# A minibinder on the helices and loops of a Neisseriaceae periplasmic protein

The starting design was a helical minibinder of 86 residues, set against a periplasmic protein from Neisseriaceae (possibly just one domain of it). Every structure and outcome here was computed, and no binding was measured.

Target sequence: MKKALFVLLTASALFANAADKEPQIQSNSSSVTDNAFINSIAAASIGMGAKEPLAISETQANGKQTLIVSGSNGTTCRIPVANNHMTGISCK

Starting binder: SNENEKLFNFLVQVKKLSPEDAKVVLEAIKEKIGDNKELKSLVEDMVEILFDPKKFKSAEEGAEYLKKKYGGKFDELIELFFNILQ

Modelled complex:
Amino acid sequence: MKKALFVLLTASALFANAADKEPQIQSNSSSVTDNAFINSIAAASIGMGAKEPLAISETQANGKQTLIVSGSNGTTCRIPVANNHMTGISCK
Amino acid sequence: SNENEKLFNFLVQVKKLSPEDAKVVLEAIKEKIGDNKELKSLVEDMVEILFDPKKFKSAEEGAEYLKKKYGGKFDELIELFFNILQ
């Protein structure tokens, strides 16, 4: 009796396709927890060539916070941030 | 086709950004391209594609416009654009 399970799986697949715009972030060891901001960091990095899944970390020096976004393809973006906003982006 | 894929992905991702964050990305790009006349034209087109929904309804439509506008120079121009961003 698989009829009800099949219907649920079909509906789930449709919703999953509609939500495939969300970035795949494997890990986030940064201090940034705001989802909208993290999604912006991810979108900027993906647009600059980083491949999902992404790994996000951070470095801080002299009160300056920089997010490090590493793509699964080896592309790495450095994104200085201040006051929950991006202030630049440089990818290699 | 690799250049077209990179351009499309760039447009899709930047369209997801808030206007403030998109401005940061575009200003960083403008700084890197400097006085290159062809890249300046390309970036101006990208701004229009990203911020004029009356003219461009999707990143796909924007990418097709750029392919038609730049013709045989399209692949070379897009390759140069992404090389400069590194």

Below, target residues are always labelled as such, and all others belong to the binder. From helix 1, Asn9 and Lys16 hydrogen-bonded to the backbone of target Ile46 and Lys21, respectively, while Gln13 lay against target Ala43, Ile46 and Gly47. Leu17, in the following loop, rested on target Ser40 and Ala44. From helix 2, Asp21 and Val24 met the target loop around Met86, and Leu85 in helix 5 reached target Met48. Each variant was built on the running best, initially this design, and compared with it.

## Helices 1 and 2 and their connecting loop

The first variant combined Lys16Ile, Asp21Ser and Phe82Arg. Lys16 had bonded to target Lys21 and leaned on target Ala43, Asp21 had bonded to target Ser40, and Phe82 had grazed target Gly47. This binder was predicted to stick far less well than the running best, and it had no reliable placement. Giving up hydrogen bonds on both helices may have been costly, though no single substitution could be blamed.

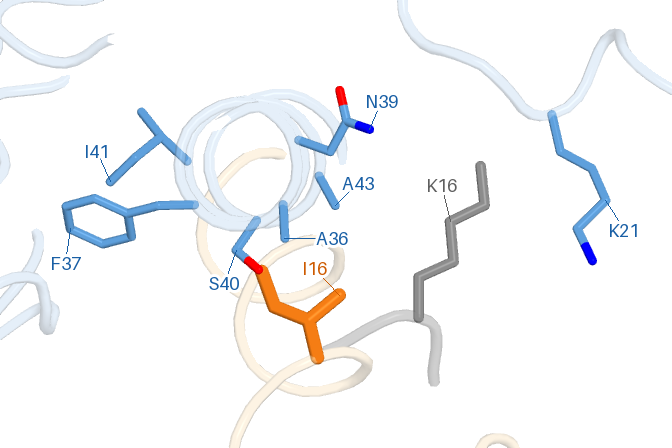
Lys16Ile, overlaid on the earlier pose near target Lys21, Ser40 and Ala43, with the old side chain gray, the new one orange and target residues blue. Dashes in these pictures mark polar contacts in a single prediction; the discussion ignores those that don't recur across predictions.

Gln13Glu, Leu17Val and Leu85Tyr altered side chains that had rested on target Ile46, Ala44 and Met48, respectively. In the prediction, they appeared to impair binding severely. The binder moved, Glu13 lost target Ala43, and Val17 traded target Ser40 for Ala43. Tyr85 hydrogen-bonded to the target backbone from Gly47 to Gly49, and Asp21 to target His85, but these gains evidently did not make up for the other changes.

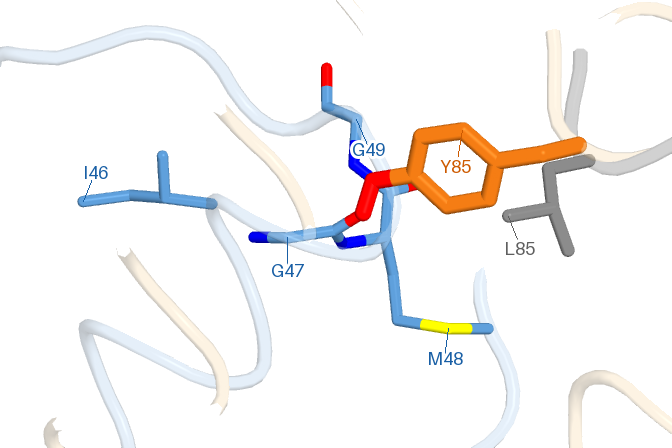
Leu85Tyr in the new pose, beside target Gly47, Met48 and Gly49.

Asp21Val, on its own, replaced the residue that had bonded to target Ser40 and packed against target Met86. If it went ahead, the running best was expected to be much the better binder. No dependable pose emerged. Valine cannot hydrogen-bond through its side chain, which suggested that the carboxylate helped locate helix 2.

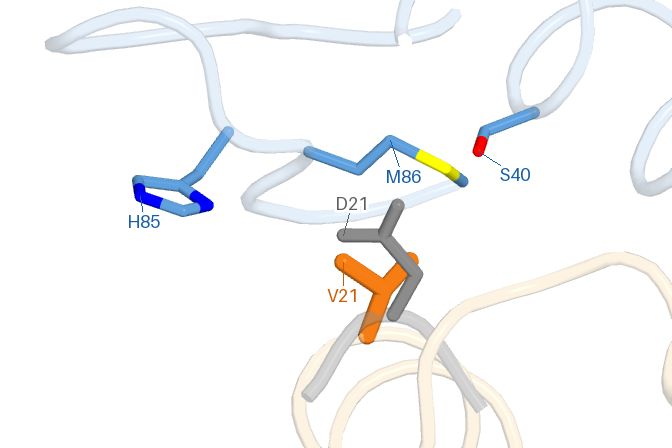
Asp21Val on the earlier pose, near target Ser40, His85 and Met86.

Val25Thr changed a residue in light contact with target Ala44, Met86 and Ile89. In its presence, predicted binding was greatly diminished. The binder shifted, Thr25 lost target Ala44, and Phe10 settled on target Met48. Threonine has nearly valine's shape, so the likely problem was a hydroxyl in greasy surroundings.

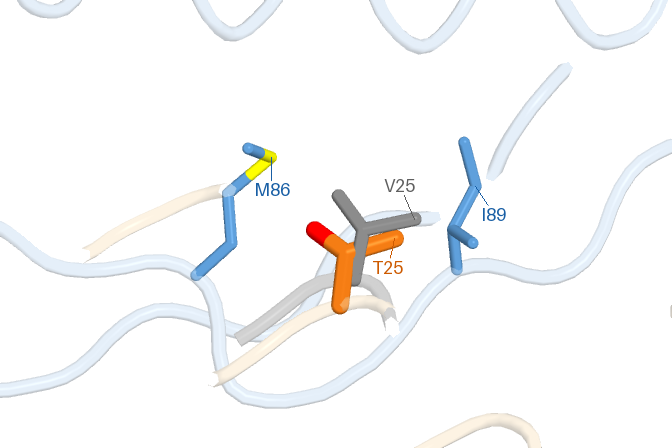
Val25Thr in the new pose, with target Met86 and Ile89.

Lys16Asp came with Ala28Trp and Gln86Phe. Lys16 had reached the backbone of target Lys21, Ala28 had brushed target Ile89, and Gln86 had skimmed target Cys91 and Lys92. The computed verdict was a much looser binder, with no trustworthy pose. Charge reversal at 16 and crowding at 28 were both plausible causes.

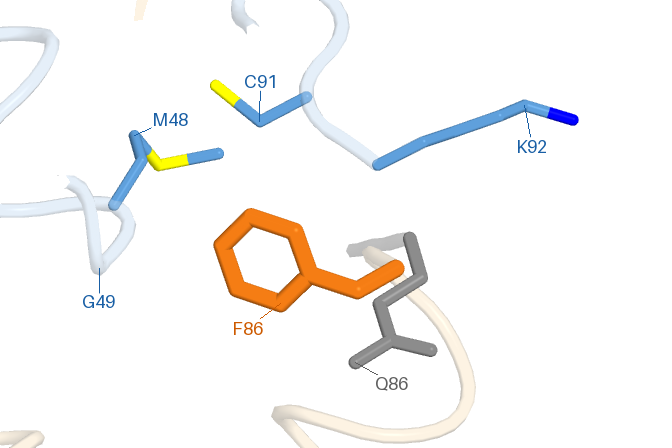
Gln86Phe on the earlier pose, near target Met48, Cys91 and Lys92.

Phe10Tyr, Leu17Tyr and Gln86Phe were tried together. Phe10 had grazed target Gly47 and Met48, Leu17 had sat on target Ser40 and Ala44, and Gln86 had brushed the target's C-terminus. By the model's reckoning, this was a far weaker binder, and its position was uncertain. A ring at 17 may have been too large to lie against the target helix, though it was not tested alone.

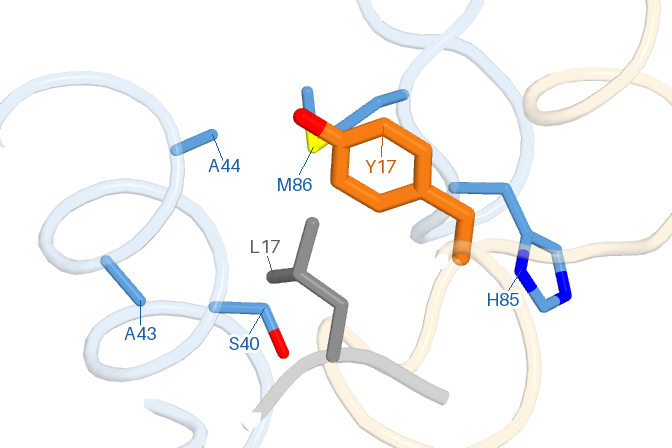
Leu17Tyr on the earlier pose, near target Ser40, Ala43 and Ala44.

## Val24, its neighbours and the binder's C-terminus

Val24Glu put a charge where valine had nestled against target Met86, Thr87 and Gly88. The binder bearing it was predicted to hold on much more poorly than the running best. In a shifted pose, Glu24 kept only target Thr87. A long, water-loving side chain probably could not sit as close to this loop.

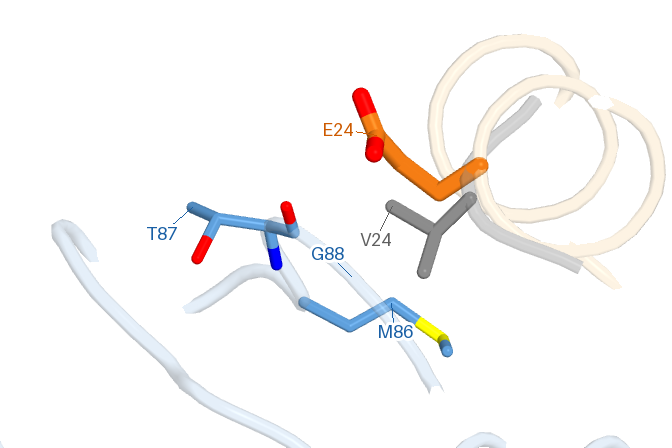
Val24Glu in the new pose, beside target Met86, Thr87 and Gly88.

Phe10Ile, Asp21Pro and Gln86His replaced Asp21's bond to target Ser40 and the faint contacts of Phe10 near target Met48 and Gln86 near target Lys92. They appeared to damage modelled binding badly, leaving no convincing pose. Proline lacks the carboxylate and can distort a helix, so the result fitted that of Asp21Val without isolating a cause.

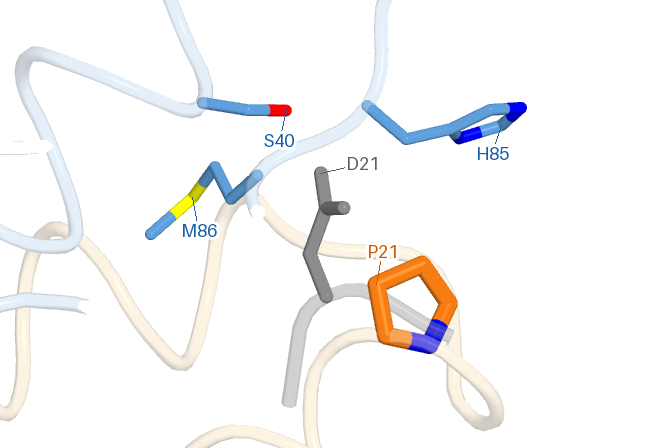
Asp21Pro on the earlier pose, near target Ser40, His85 and Met86.

Lys16Glu reversed the charge of the residue touching target Lys21 and Ala43. Were it adopted, the running best was expected to remain the better binder, by a clear margin. Glu16 made no lasting target contact. Lysine's amine can donate a hydrogen bond to a backbone carbonyl, which glutamate cannot, and neither could the isoleucine or aspartate tried earlier.

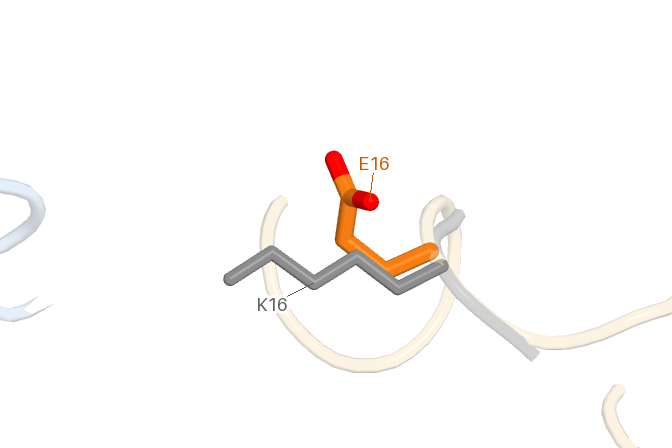
Lys16Glu in the new pose, with no target residue close enough to show.

Gly72Asp, Phe82Met and Gln86Asn involved the periphery: Gly72 had no steady contact, Phe82 had grazed target Gly47, and Gln86 had skimmed target Cys91 and Lys92. With these present, predicted binding looked essentially unaffected, and they were not kept. The pose moved and Asn86 bonded to target Thr75, while Asp72 and Met82 stayed clear of the target. The original residues probably contributed little.

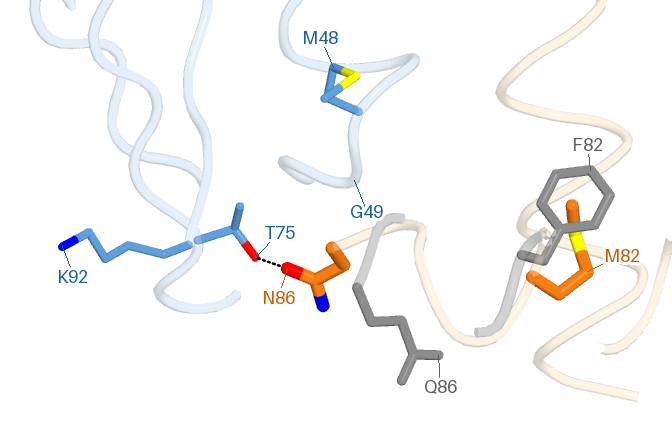
Gln86Asn and Phe82Met in the new pose, with target Met48, Thr75 and Lys92.

Val24Met lengthened the side chain lying on target Met86, Thr87 and Gly88. The prediction was a far looser binder than the running best. The binder was displaced, and Met24 only brushed target His85 and Met86. Since glutamate had fared similarly, the site seemed to require compactness, and being hydrophobic was not enough.

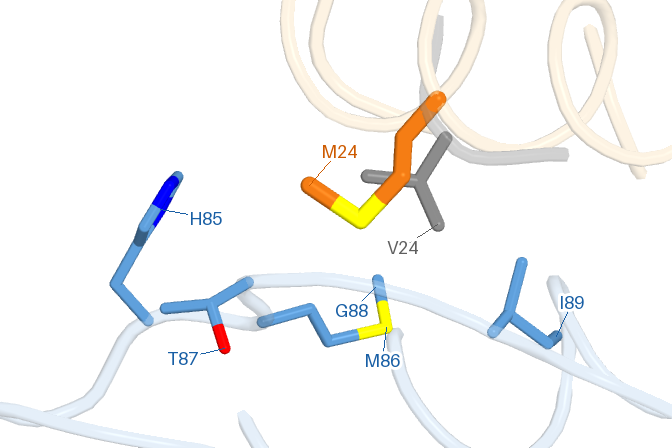
Val24Met in the new pose, along the target loop from His85 to Ile89.

## Around target Gly47 and His85

Gln13Asn shortened the side chain on target Ala43, Ile46 and Gly47, and came with Ile29Lys and Asn83Val, at positions without steady contacts. The model rated this variant a stronger binder, so it became the running best and all three substitutions were carried forward. Asn13 kept target Ile46 and Gly47, Lys29 just reached target Ser90, and Val83 had no stable partner. These small changes neither explained the gain nor singled out its source.

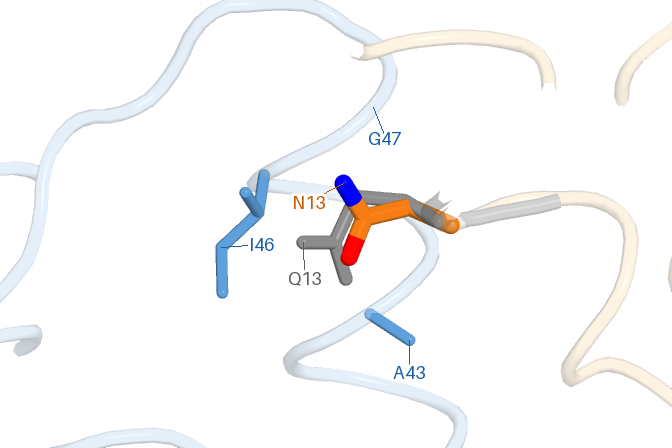
Gln13Asn beside target Ala43, Ile46 and Gly47.

Phe10Met, Glu20Ile and Leu85Val followed. Phe10 had lightly touched target Gly47 and Met48, Glu20 had leaned on target His85, and Leu85 on target Met48. This binder was predicted to stick far less well than the running best and could not be placed reliably. Trimming the hydrophobic groups around target Met48 was one possible reason.

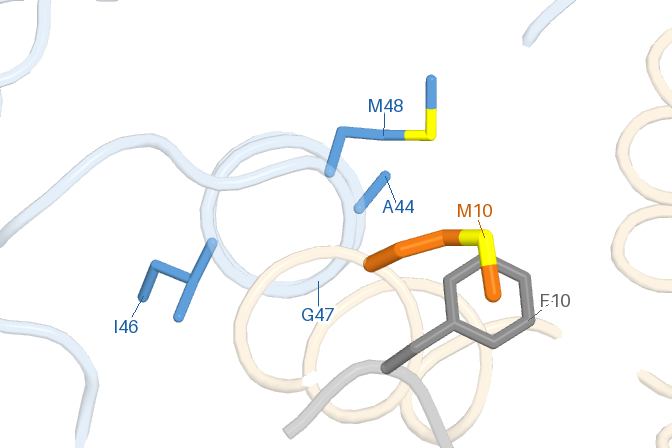
Phe10Met on the earlier pose, near target Ile46, Gly47 and Met48.

Glu20Asn alone changed the residue resting on target His85. It appeared to have no real effect on computed binding and was left behind. Asn20 no longer held any steady contact, suggesting that this one was dispensable.

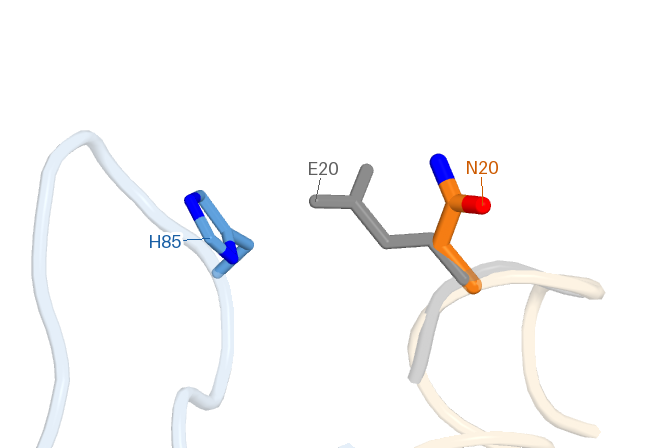
Glu20Asn near target His85.

Lys6Arg, Asn13Arg and Val24Ile came as a set. Lys6 had no steady partner, Asn13 had lain on target Ile46 and Gly47, and Val24 on target Met86, Thr87 and Gly88. If they went ahead, the running best was expected to be by far the better binder. Arg6 stayed clear and Ile24 kept valine's partners, while Arg13 formed a salt bridge with target Glu52 but approached the like-charged target Lys21. As the pose shifted, Phe10, Val12 and Val25 gained packing, but Asn9 lost its bond to target Ile46. That loss and the repulsion may have outweighed the gains.

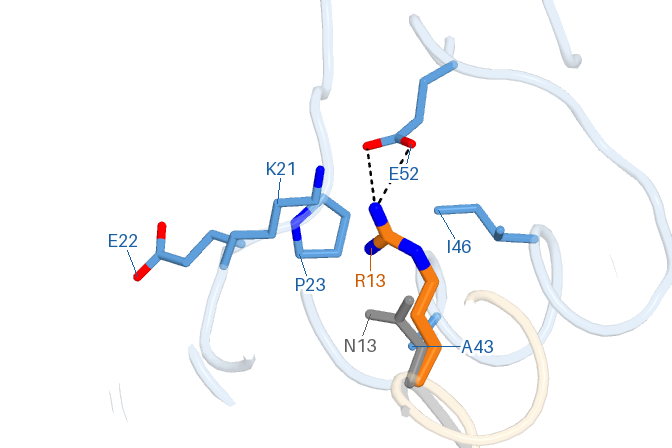
Asn13Arg in the new pose, with target Lys21, Ile46 and Glu52.

## Helix 5 and the flanks of the interface

Phe74Tyr added a hydroxyl to a helix 5 residue with no steady target contact. In its presence, predicted binding was enhanced, and it was carried into the new running best. Tyr74 did not engage the target either, but the binder resettled: Phe10 packed on target Gly47 and Met48, and Val12 on target Phe15, while Leu17 left target Ala44. The benefit was presumably indirect, perhaps through the arrangement of the binder's helices.

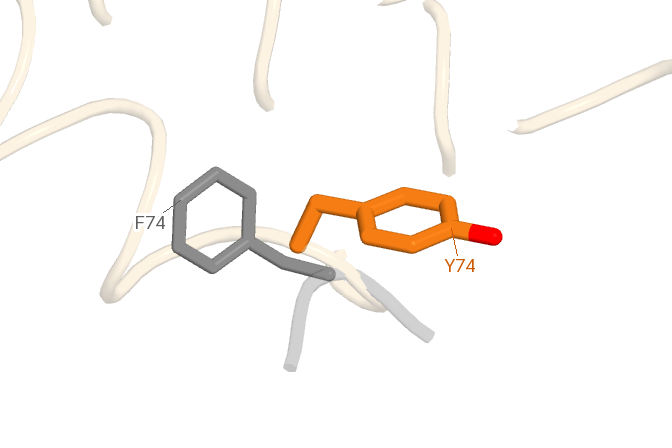
Phe74Tyr in the new pose, with no target residue near enough to draw.

Ala28Gly removed a methyl group that by now packed on target Ile89. The computed result was a much looser binder, without a credible pose. Glycine both gives up that packing and tends to destabilize helices, and either could have mattered.

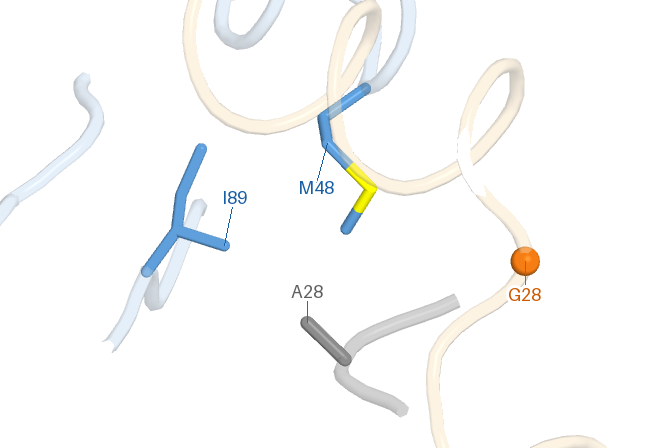
Ala28Gly on the earlier pose, near target Met48 and Ile89.

Glu20Ile, Lys29Glu and Ile84Met changed residues resting on target His85, on target Met48, and on target Leu8, Ala11 and Ser12, respectively. By the model's reckoning, the variant bound about as well as the running best, and it was not adopted. Ile20 kept target His85, Glu29 only grazed target Met48, Met84 lost its contacts, and Phe10 left target Gly47. These contacts seemed expendable, unless opposing effects cancelled.

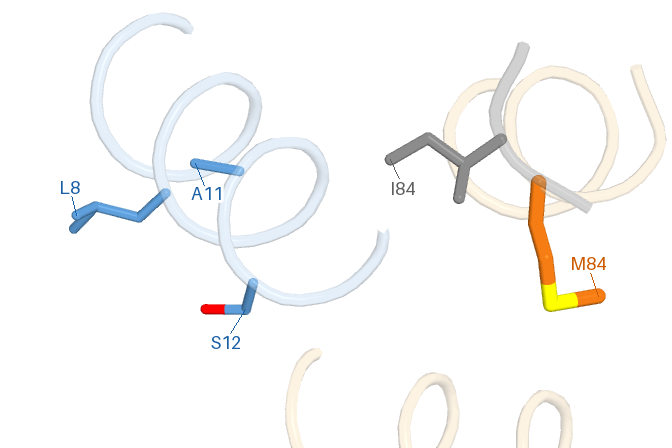
Ile84Met near target Leu8, Ala11 and Ser12.

Phe8Arg, Leu17Phe and Val24Ser replaced hydrophobic residues lying on target Phe15, on target Ser40, and on target Met86 and Gly88, respectively. The binder bearing them was predicted to stick far more weakly than the running best, and no firm pose was found. Charge at 8, bulk at 17 or polarity at 24 could each have contributed.

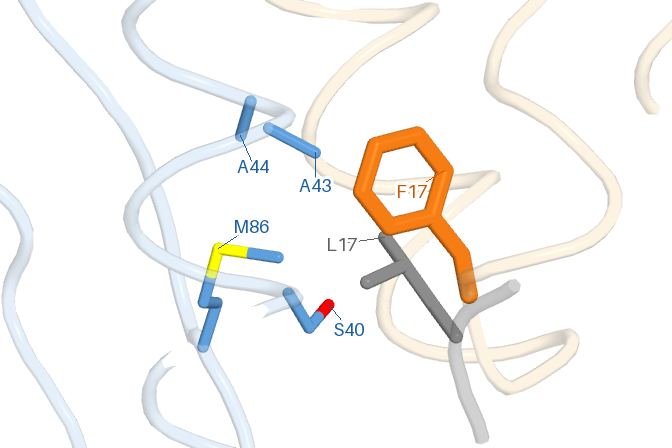
Leu17Phe near target Ser40, Ala43, Ala44 and Met86.

## The interface as a whole

The best design overall carried Gln13Asn, Ile29Lys, Phe74Tyr and Asn83Val. It was predicted to bind far better than the start, with a confidently modelled interface.

Final binder: SNENEKLFNFLVNVKKLSPEDAKVVLEAKKEKIGDNKELKSLVEDMVEILFDPKKFKSAEEGAEYLKKKYGGKYDELIELFFVILQ

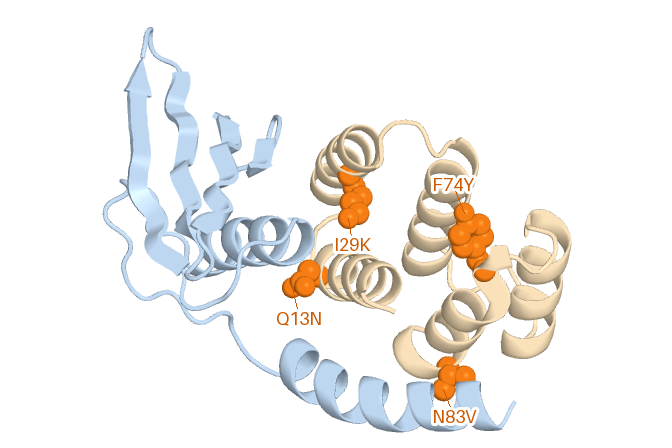
The final complex, with the target pale blue, the binder pale orange and the side chains that differ from the start as orange spheres.

Along helix 1, the predictions favored side chains that could reach the target backbone: Asn9 bonded to target Ile46, and Lys16, in this pose, to target Ala18. Asn13 lay over target Ala43, Ile46 and Gly47, while Phe10 covered target Gly47 and Met48. Phe8 and Val12 rested on target Phe15, and Leu17 on target Ser40, though none of these residues was varied alone.

On helix 2, they favored a carboxylate at 21, which ended up bonded to target His85 and the backbone of target Met86. Beside it they favored small hydrophobic side chains: Val24 on target Met86 and Gly88, Val25 on target Met48, and Ala28 on target Ile89. Helix 5 added Leu80, Val83 and Ile84 against target Leu8, and tyrosine was preferred at 74 despite lying outside the interface. Positions 20, 29 and 84 looked more forgiving.

The predictions argued most directly against an acid at 16, loss of the carboxylate at 21, long side chains at 24, a hydroxyl at 25 and glycine at 28. Rings at 17 and arginine at 13 were suspect, but only from combined substitutions. Overall, they favored keeping the close fit of helices 1 and 2, since a new hydrogen bond or salt bridge did not by itself ensure better predicted binding.